Designing a minibinder against 3-hydroxyanthranilate 3,4-dioxygenase

A site that mixes hydrophobic side chains with charged groups and exposed backbone poses a chemical problem: a binder must cover the nonpolar surface while replacing the hydrogen bonds that polar groups lose when water is displaced. Here that site belonged to a fungal 3-hydroxyanthranilate 3,4-dioxygenase, and the binder was a three-helix protein of 64 residues. Every structure and binding outcome described here was computed, not measured.

Target sequence: MPLATPLNFPKWLAENQHLLQPPVNNFCLYKGGDFIVMAVGGPNERRDYHVNETEEWFYQHKGGMLLRTVDEGKFRDIQIEEREMFLLPGESSHIVMWDTGIDDSSIANTPHNPVRFENTIGLVVERVRPEGSLDRLRWYCPSPSHEEPTIIREDSFHVTDLGTQLKPVIERWMNDANIRTCKICGTVADAK

Starting binder: MKKFDLSKLKTPEEYAKAIEELQELIAKEGNEEYLEKYKKAYEELKELIKETGMDEPLSFYNIH

Each step made one mutation in the incumbent, meaning the best design up to that point.

1. N62W changed an asparagine in binder helix 3 that hydrogen-bonded to target N26 and, through its backbone, to target R46. The mutant was classified as neutral for predicted affinity, and the incumbent stayed. The tryptophan kept the backbone bond and lay against target V24 and N26. Added packing may have offset the lost hydrogen bond to N26.

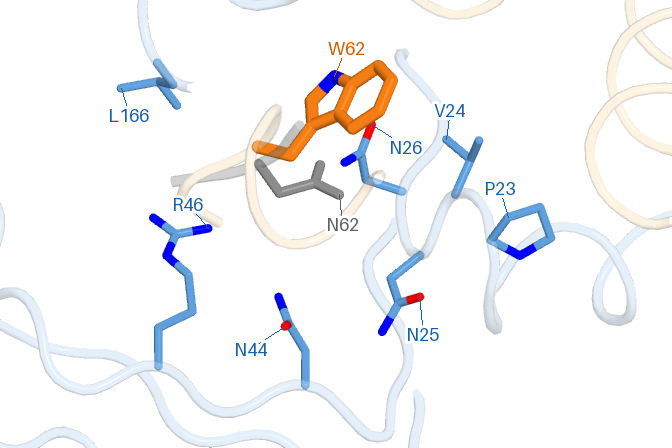
N62W near target V24, N26 and R46, with the old side chain in gray, the new one in orange and target residues in blue. Throughout, dashed lines are the polar contacts of just the one model drawn; the text goes by what most predictions agree on, which may be fewer bonds.

2. P12L replaced a proline in binder helix 1 that only grazed target K167. The computed verdict was neutral, and proline was retained. Leucine packed against K167, but the salt bridge between that lysine and binder E13 disappeared, suggesting a roughly even trade.

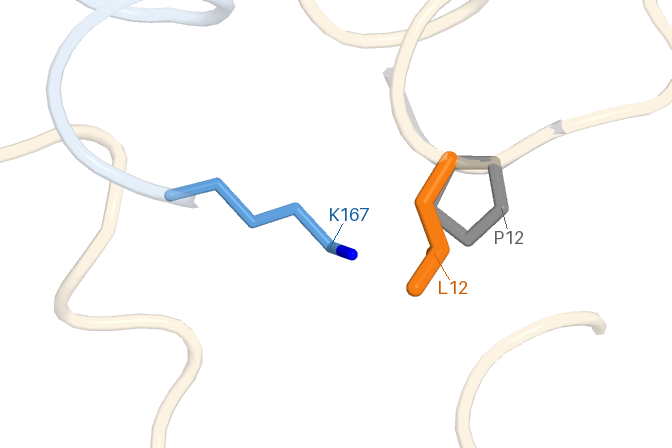
P12L beside target K167.

3. K17R altered a lysine in binder helix 1 that rested on target D161 and T164 and formed a salt bridge with the aspartate. The binder carrying it was predicted to match the incumbent, which remained in place. Arginine preserved the charge yet hardly reached either residue, so the original ion pair probably contributed little.

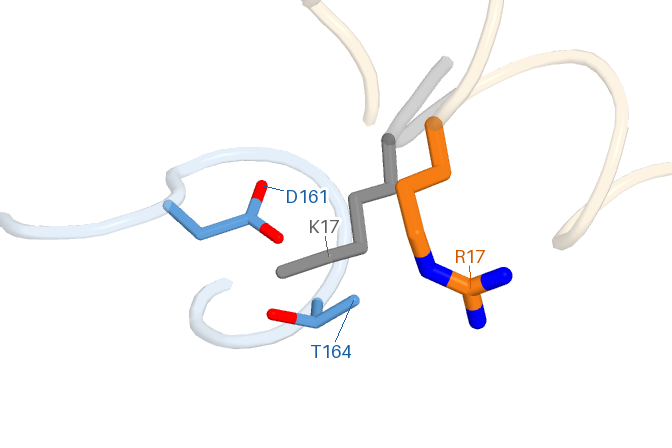
K17R with target D161 and T164.

4. P57A exchanged a proline in binder helix 3 that made only glancing contact with target P22 and P43. The predicted affinity far exceeded the incumbent's, and the mutation was carried forward. The binder settled into a different pose, with A57 against target K167. Binder P12 now packed against target G163, binder E13 hydrogen-bonded to that glycine's backbone, and binder Y42 reached target F27. Binder E20 also moved away from the like charge of target D161. Proline restricts the backbone and lacks an amide hydrogen, so alanine may have let helix 3 relax and the whole binder seat more favorably.

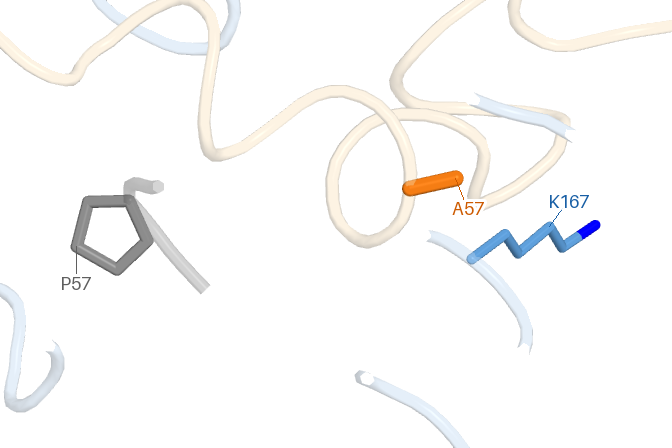
P57A beside target K167, with the old binder superimposed on the new pose.

5. K46Q changed a lysine in binder helix 2 that hydrogen-bonded to the backbone of target L19, Q21 and V24 while lying along target P23 and V24. The prediction classed this mutant as affinity-reducing, and it was dropped. The pose shifted, and glutamine bonded to the backbone of target P22 instead. A lysine ammonium group can serve several carbonyls at once, which a shorter, neutral amide probably could not reproduce.

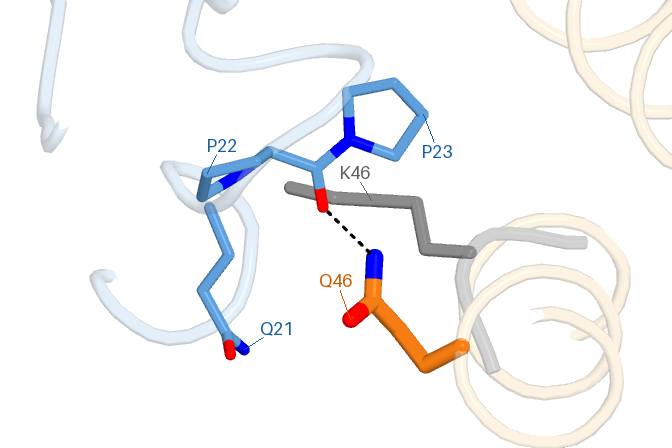
K46Q with target Q21, P22 and P23, the old binder overlaid on the new pose.

6. S59N replaced a serine in binder helix 3 whose backbone hydrogen-bonded to target R46. The modelled verdict was neutral, so serine stayed. Asparagine preserved that bond and added packing against R46, while binder H64 lost its packing with target V124 and E126. A bond made by the main chain could plausibly survive an exchange between small polar side chains.

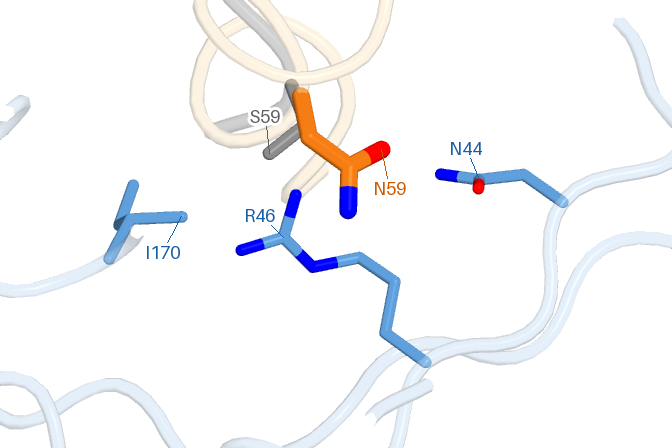
S59N among target N44, R46 and I170.

7. Y42H altered a tyrosine in binder helix 2 that lay against target L19 and F27. This binder was predicted to underperform the incumbent and was set aside. In a shifted pose, histidine touched target L19 and P23 and hydrogen-bonded to the backbone of target Q21 and V24, but no longer packed with F27. The new polar bonds apparently did not repay the loss of the larger ring's hydrophobic contact.

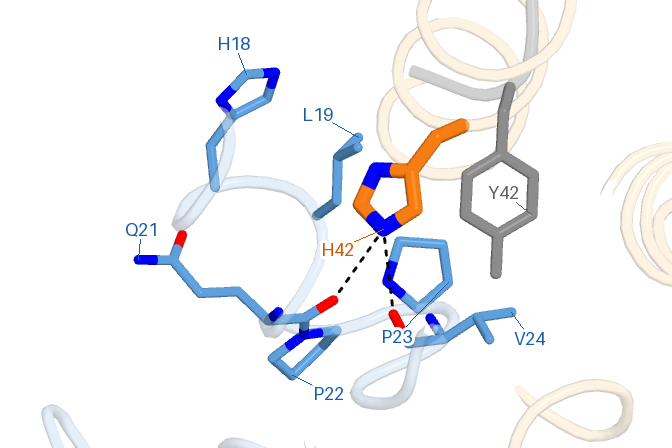
Y42H near target L19, Q21, P23 and V24, with the old binder aligned to the new pose.

8. K39F exchanged a lysine in binder helix 2 that hydrogen-bonded to target N16. The expected affinity trailed the incumbent's by a wide margin, and lysine was kept. Phenylalanine leaned on target L19, but its ring could not replace the hydrogen bond. The binder moved, losing its contacts with target G163 and bringing binder E20 back toward target D161. The missing bond and the displacement may both have contributed.

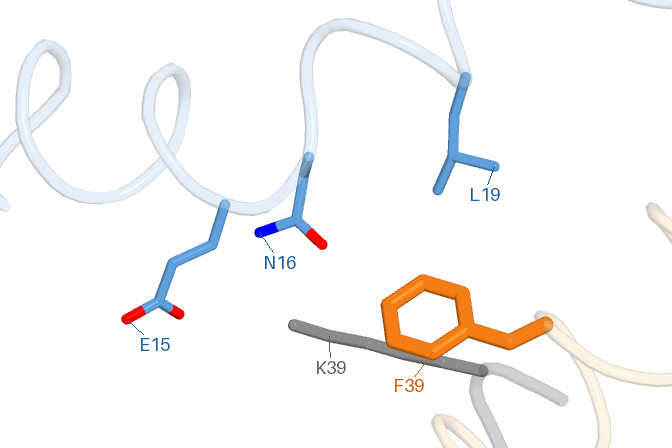
K39F with target E15, N16 and L19.

9. E43D shortened a glutamate in binder helix 2 that hydrogen-bonded to target H18. The mutant's computed classification was affinity-neutral, leaving the incumbent unchanged. Aspartate only brushed target H18 and L19, and the binder's contacts with target G163 lapsed, while binder N62 gained a backbone bond to target R46. The bond to H18 thus seemed dispensable, at least with the negative charge preserved.

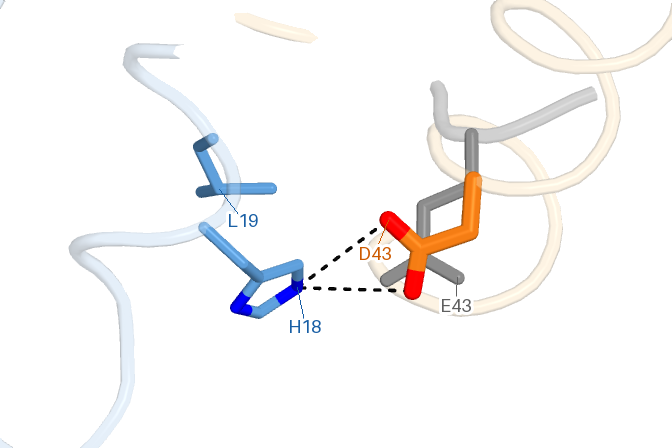
E43D beside target H18 and L19.

10. I26V removed one methylene group from an isoleucine in binder helix 1 that packed against target F27. The predicted verdict was a large loss, and the mutation was discarded. Valine still touched F27, but the pose changed: binder Q23 lost its bond to the backbone of target C28, and the contacts with target G163 vanished. Isoleucine may have acted as a spacer, so that a shorter side chain could reach the ring only by moving the helix.

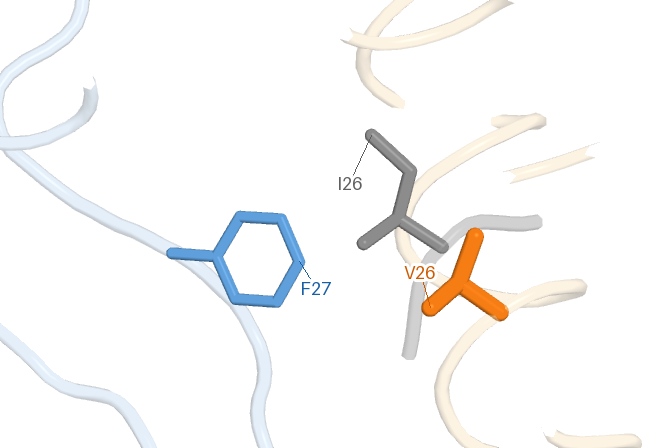
I26V against target F27, with the old binder superimposed on the new pose.

11. E43R reversed the charge of the binder helix 2 glutamate that bonded to target H18. The resulting binder was predicted to fall far short of the incumbent and was not kept. Arginine found no stable partner on the target, and the pose shifted, placing binder E20 near target D161 again. Since aspartate had been tolerated without the H18 bond, positive charge or extra bulk was a likelier cause than the loss of that bond.

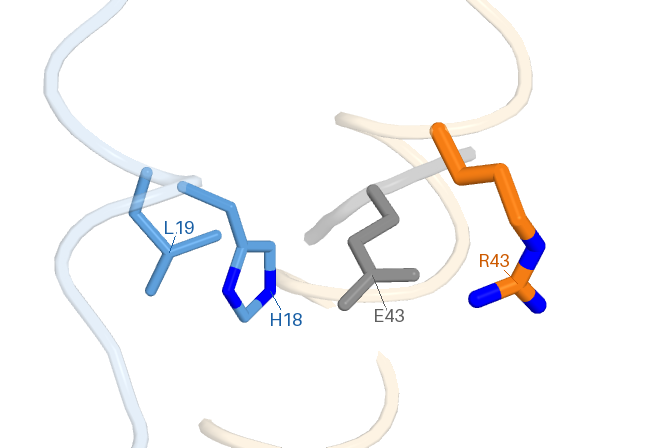
E43R with target H18 and L19.

12. Q23M replaced a glutamine in binder helix 1 that hydrogen-bonded to the backbone of target N26 and C28 and rested on target F27. Its modelled affinity lay far below the incumbent's, so glutamine stayed. Methionine packed against target C28 and K31 and made neither bond. An amide can both donate and accept hydrogen bonds along a strand edge, and a thioether probably left those backbone groups unsatisfied.

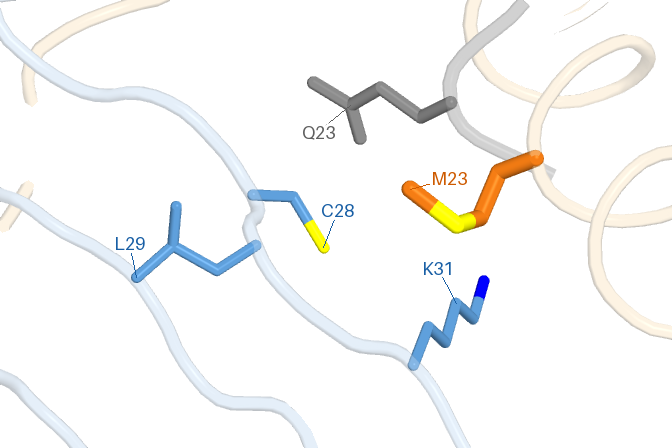
Q23M near target C28, L29 and K31, the old binder overlaid on the new pose.

13. E20R changed a glutamate in binder helix 1 that, in the incumbent, only skimmed target K31. The mutant was classified by prediction as strongly affinity-reducing and was dropped. Arginine made marginal contact with target N26 and C28, and binder F60 lost its packing against target F157. Repulsion from K31 was possible, but the contacts did not explain so large an effect.

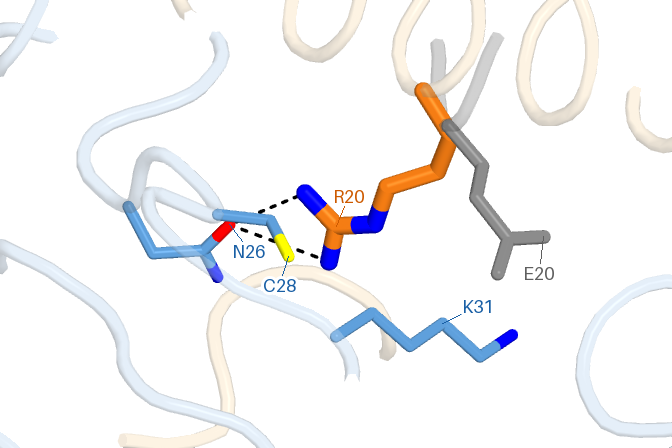
E20R among target N26, C28 and K31.

14. A27M enlarged an alanine in binder helix 1 that scarcely reached target F27, C28 and L29. The computed verdict was a gain, and this design became the incumbent. Methionine packed against target L7, W12, F27 and L29. Elsewhere, binder K39 added a bond to the backbone of target E15, and binder E43 and Y61 gained packing with target L19 and V24, respectively. The long, flexible side chain probably filled a hydrophobic patch that alanine had left uncovered.

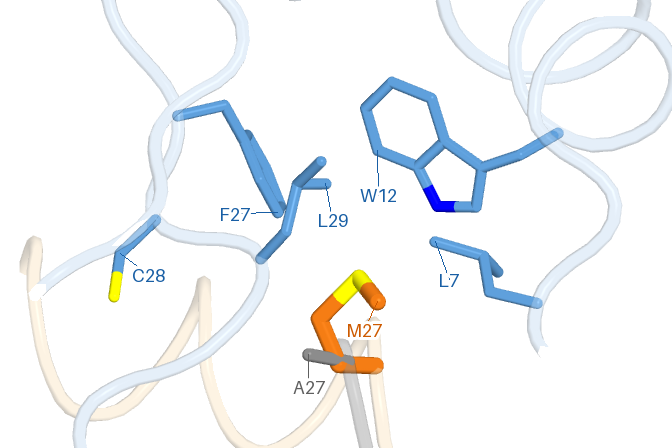
A27M with target L7, W12, F27 and L29.

15. D55S replaced an aspartate in binder helix 3 that sat at the edge of contact with target P23. The binder carrying it was expected to bind about as well as the incumbent, which was retained. Serine was just as peripheral, although binder S59 gained a hydrogen bond to target R46. The charge at binder position 55 appeared to matter little.

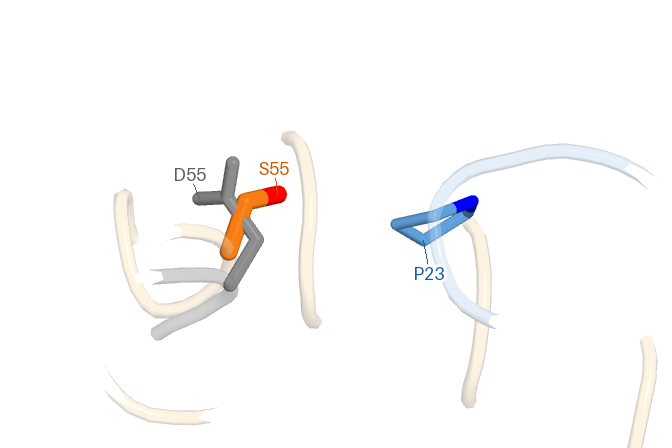
D55S beside target P23.

16. M27D exchanged the binder helix 1 methionine that lay among target L7, W12, F27 and L29. The predicted affinity trailed the incumbent's, and methionine stayed. Aspartate hydrogen-bonded to W12 and still touched F27, but gave up L7 and L29. Like alanine, it was probably too short to cover the patch, and placing a carboxylate there likely carried a desolvation cost.

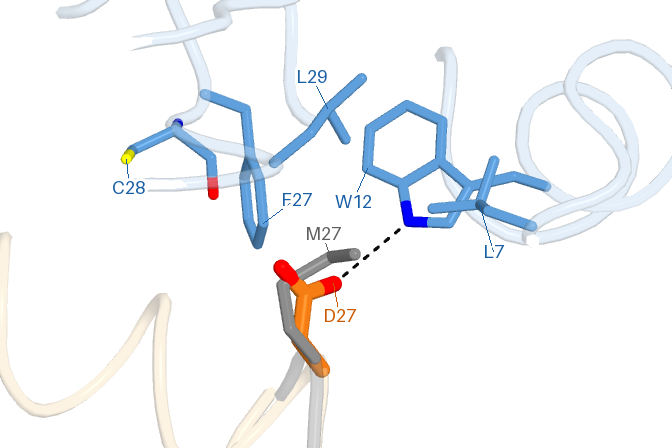
M27D among target L7, W12, F27 and L29.

17. S59I altered the binder helix 3 serine whose backbone bonded to target R46. The computed classification was strongly affinity-reducing, and the mutation was rejected. Isoleucine held no lasting contact with the target, and in the shifted pose binder P12 and E13 lost contacts around target L162 and G163. Since asparagine had been tolerated, the branched, hydrophobic side chain may have disturbed the local backbone geometry.

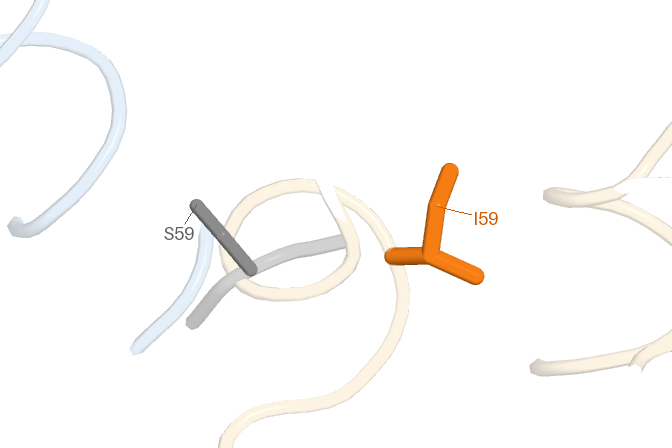
S59I with the old binder aligned to the new pose and no target residue near enough to be drawn.

The best design overall carried P57A and A27M. It was predicted to bind far better than the starting binder, and its interface was modelled with confidence.

Final binder: MKKFDLSKLKTPEEYAKAIEELQELIMKEGNEEYLEKYKKAYEELKELIKETGMDEALSFYNIH

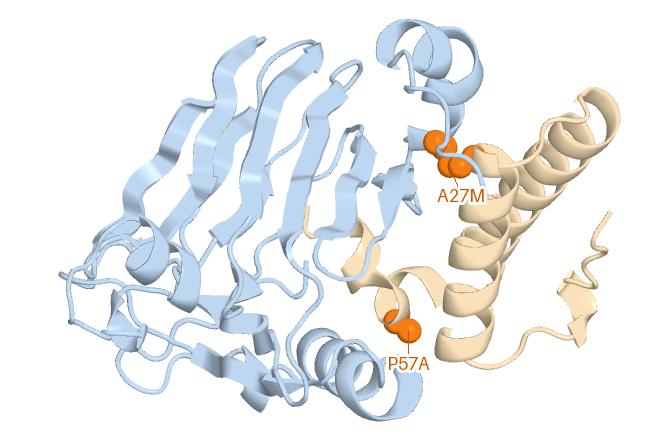
The whole final complex, with the target in pale blue, the binder in pale orange and the side chains changed by P57A and A27M as orange spheres.

The predictions favored a binder that covered the hydrophobic surface around target F27 with side chains of the proper reach: methionine at binder position 27, extending to target L7, W12 and L29, isoleucine at 26, and tyrosine at 42. Around these they favored specific polar partners, namely binder Q23 for the backbone of target N26 and C28, binder K46 for the backbone of target L19, Q21 and V24, and binder K39 for target N16. In binder helix 3, they preferred alanine to proline at 57 and accepted a small polar residue at 59. Binder I63 and H64 also contacted the target's strands, though neither was varied.

Binder positions 12, 17, 55 and 62 each tolerated the one substitution tried, but only 55 was tested after P57A changed the pose. The changes to avoid in the binder, according to the predictions, were smaller side chains at 26 or 42, aspartate at 27, glutamine at 46, arginine in place of the acids at 20 or 43, and hydrophobic replacements for the polar residues at 23, 39 or 59.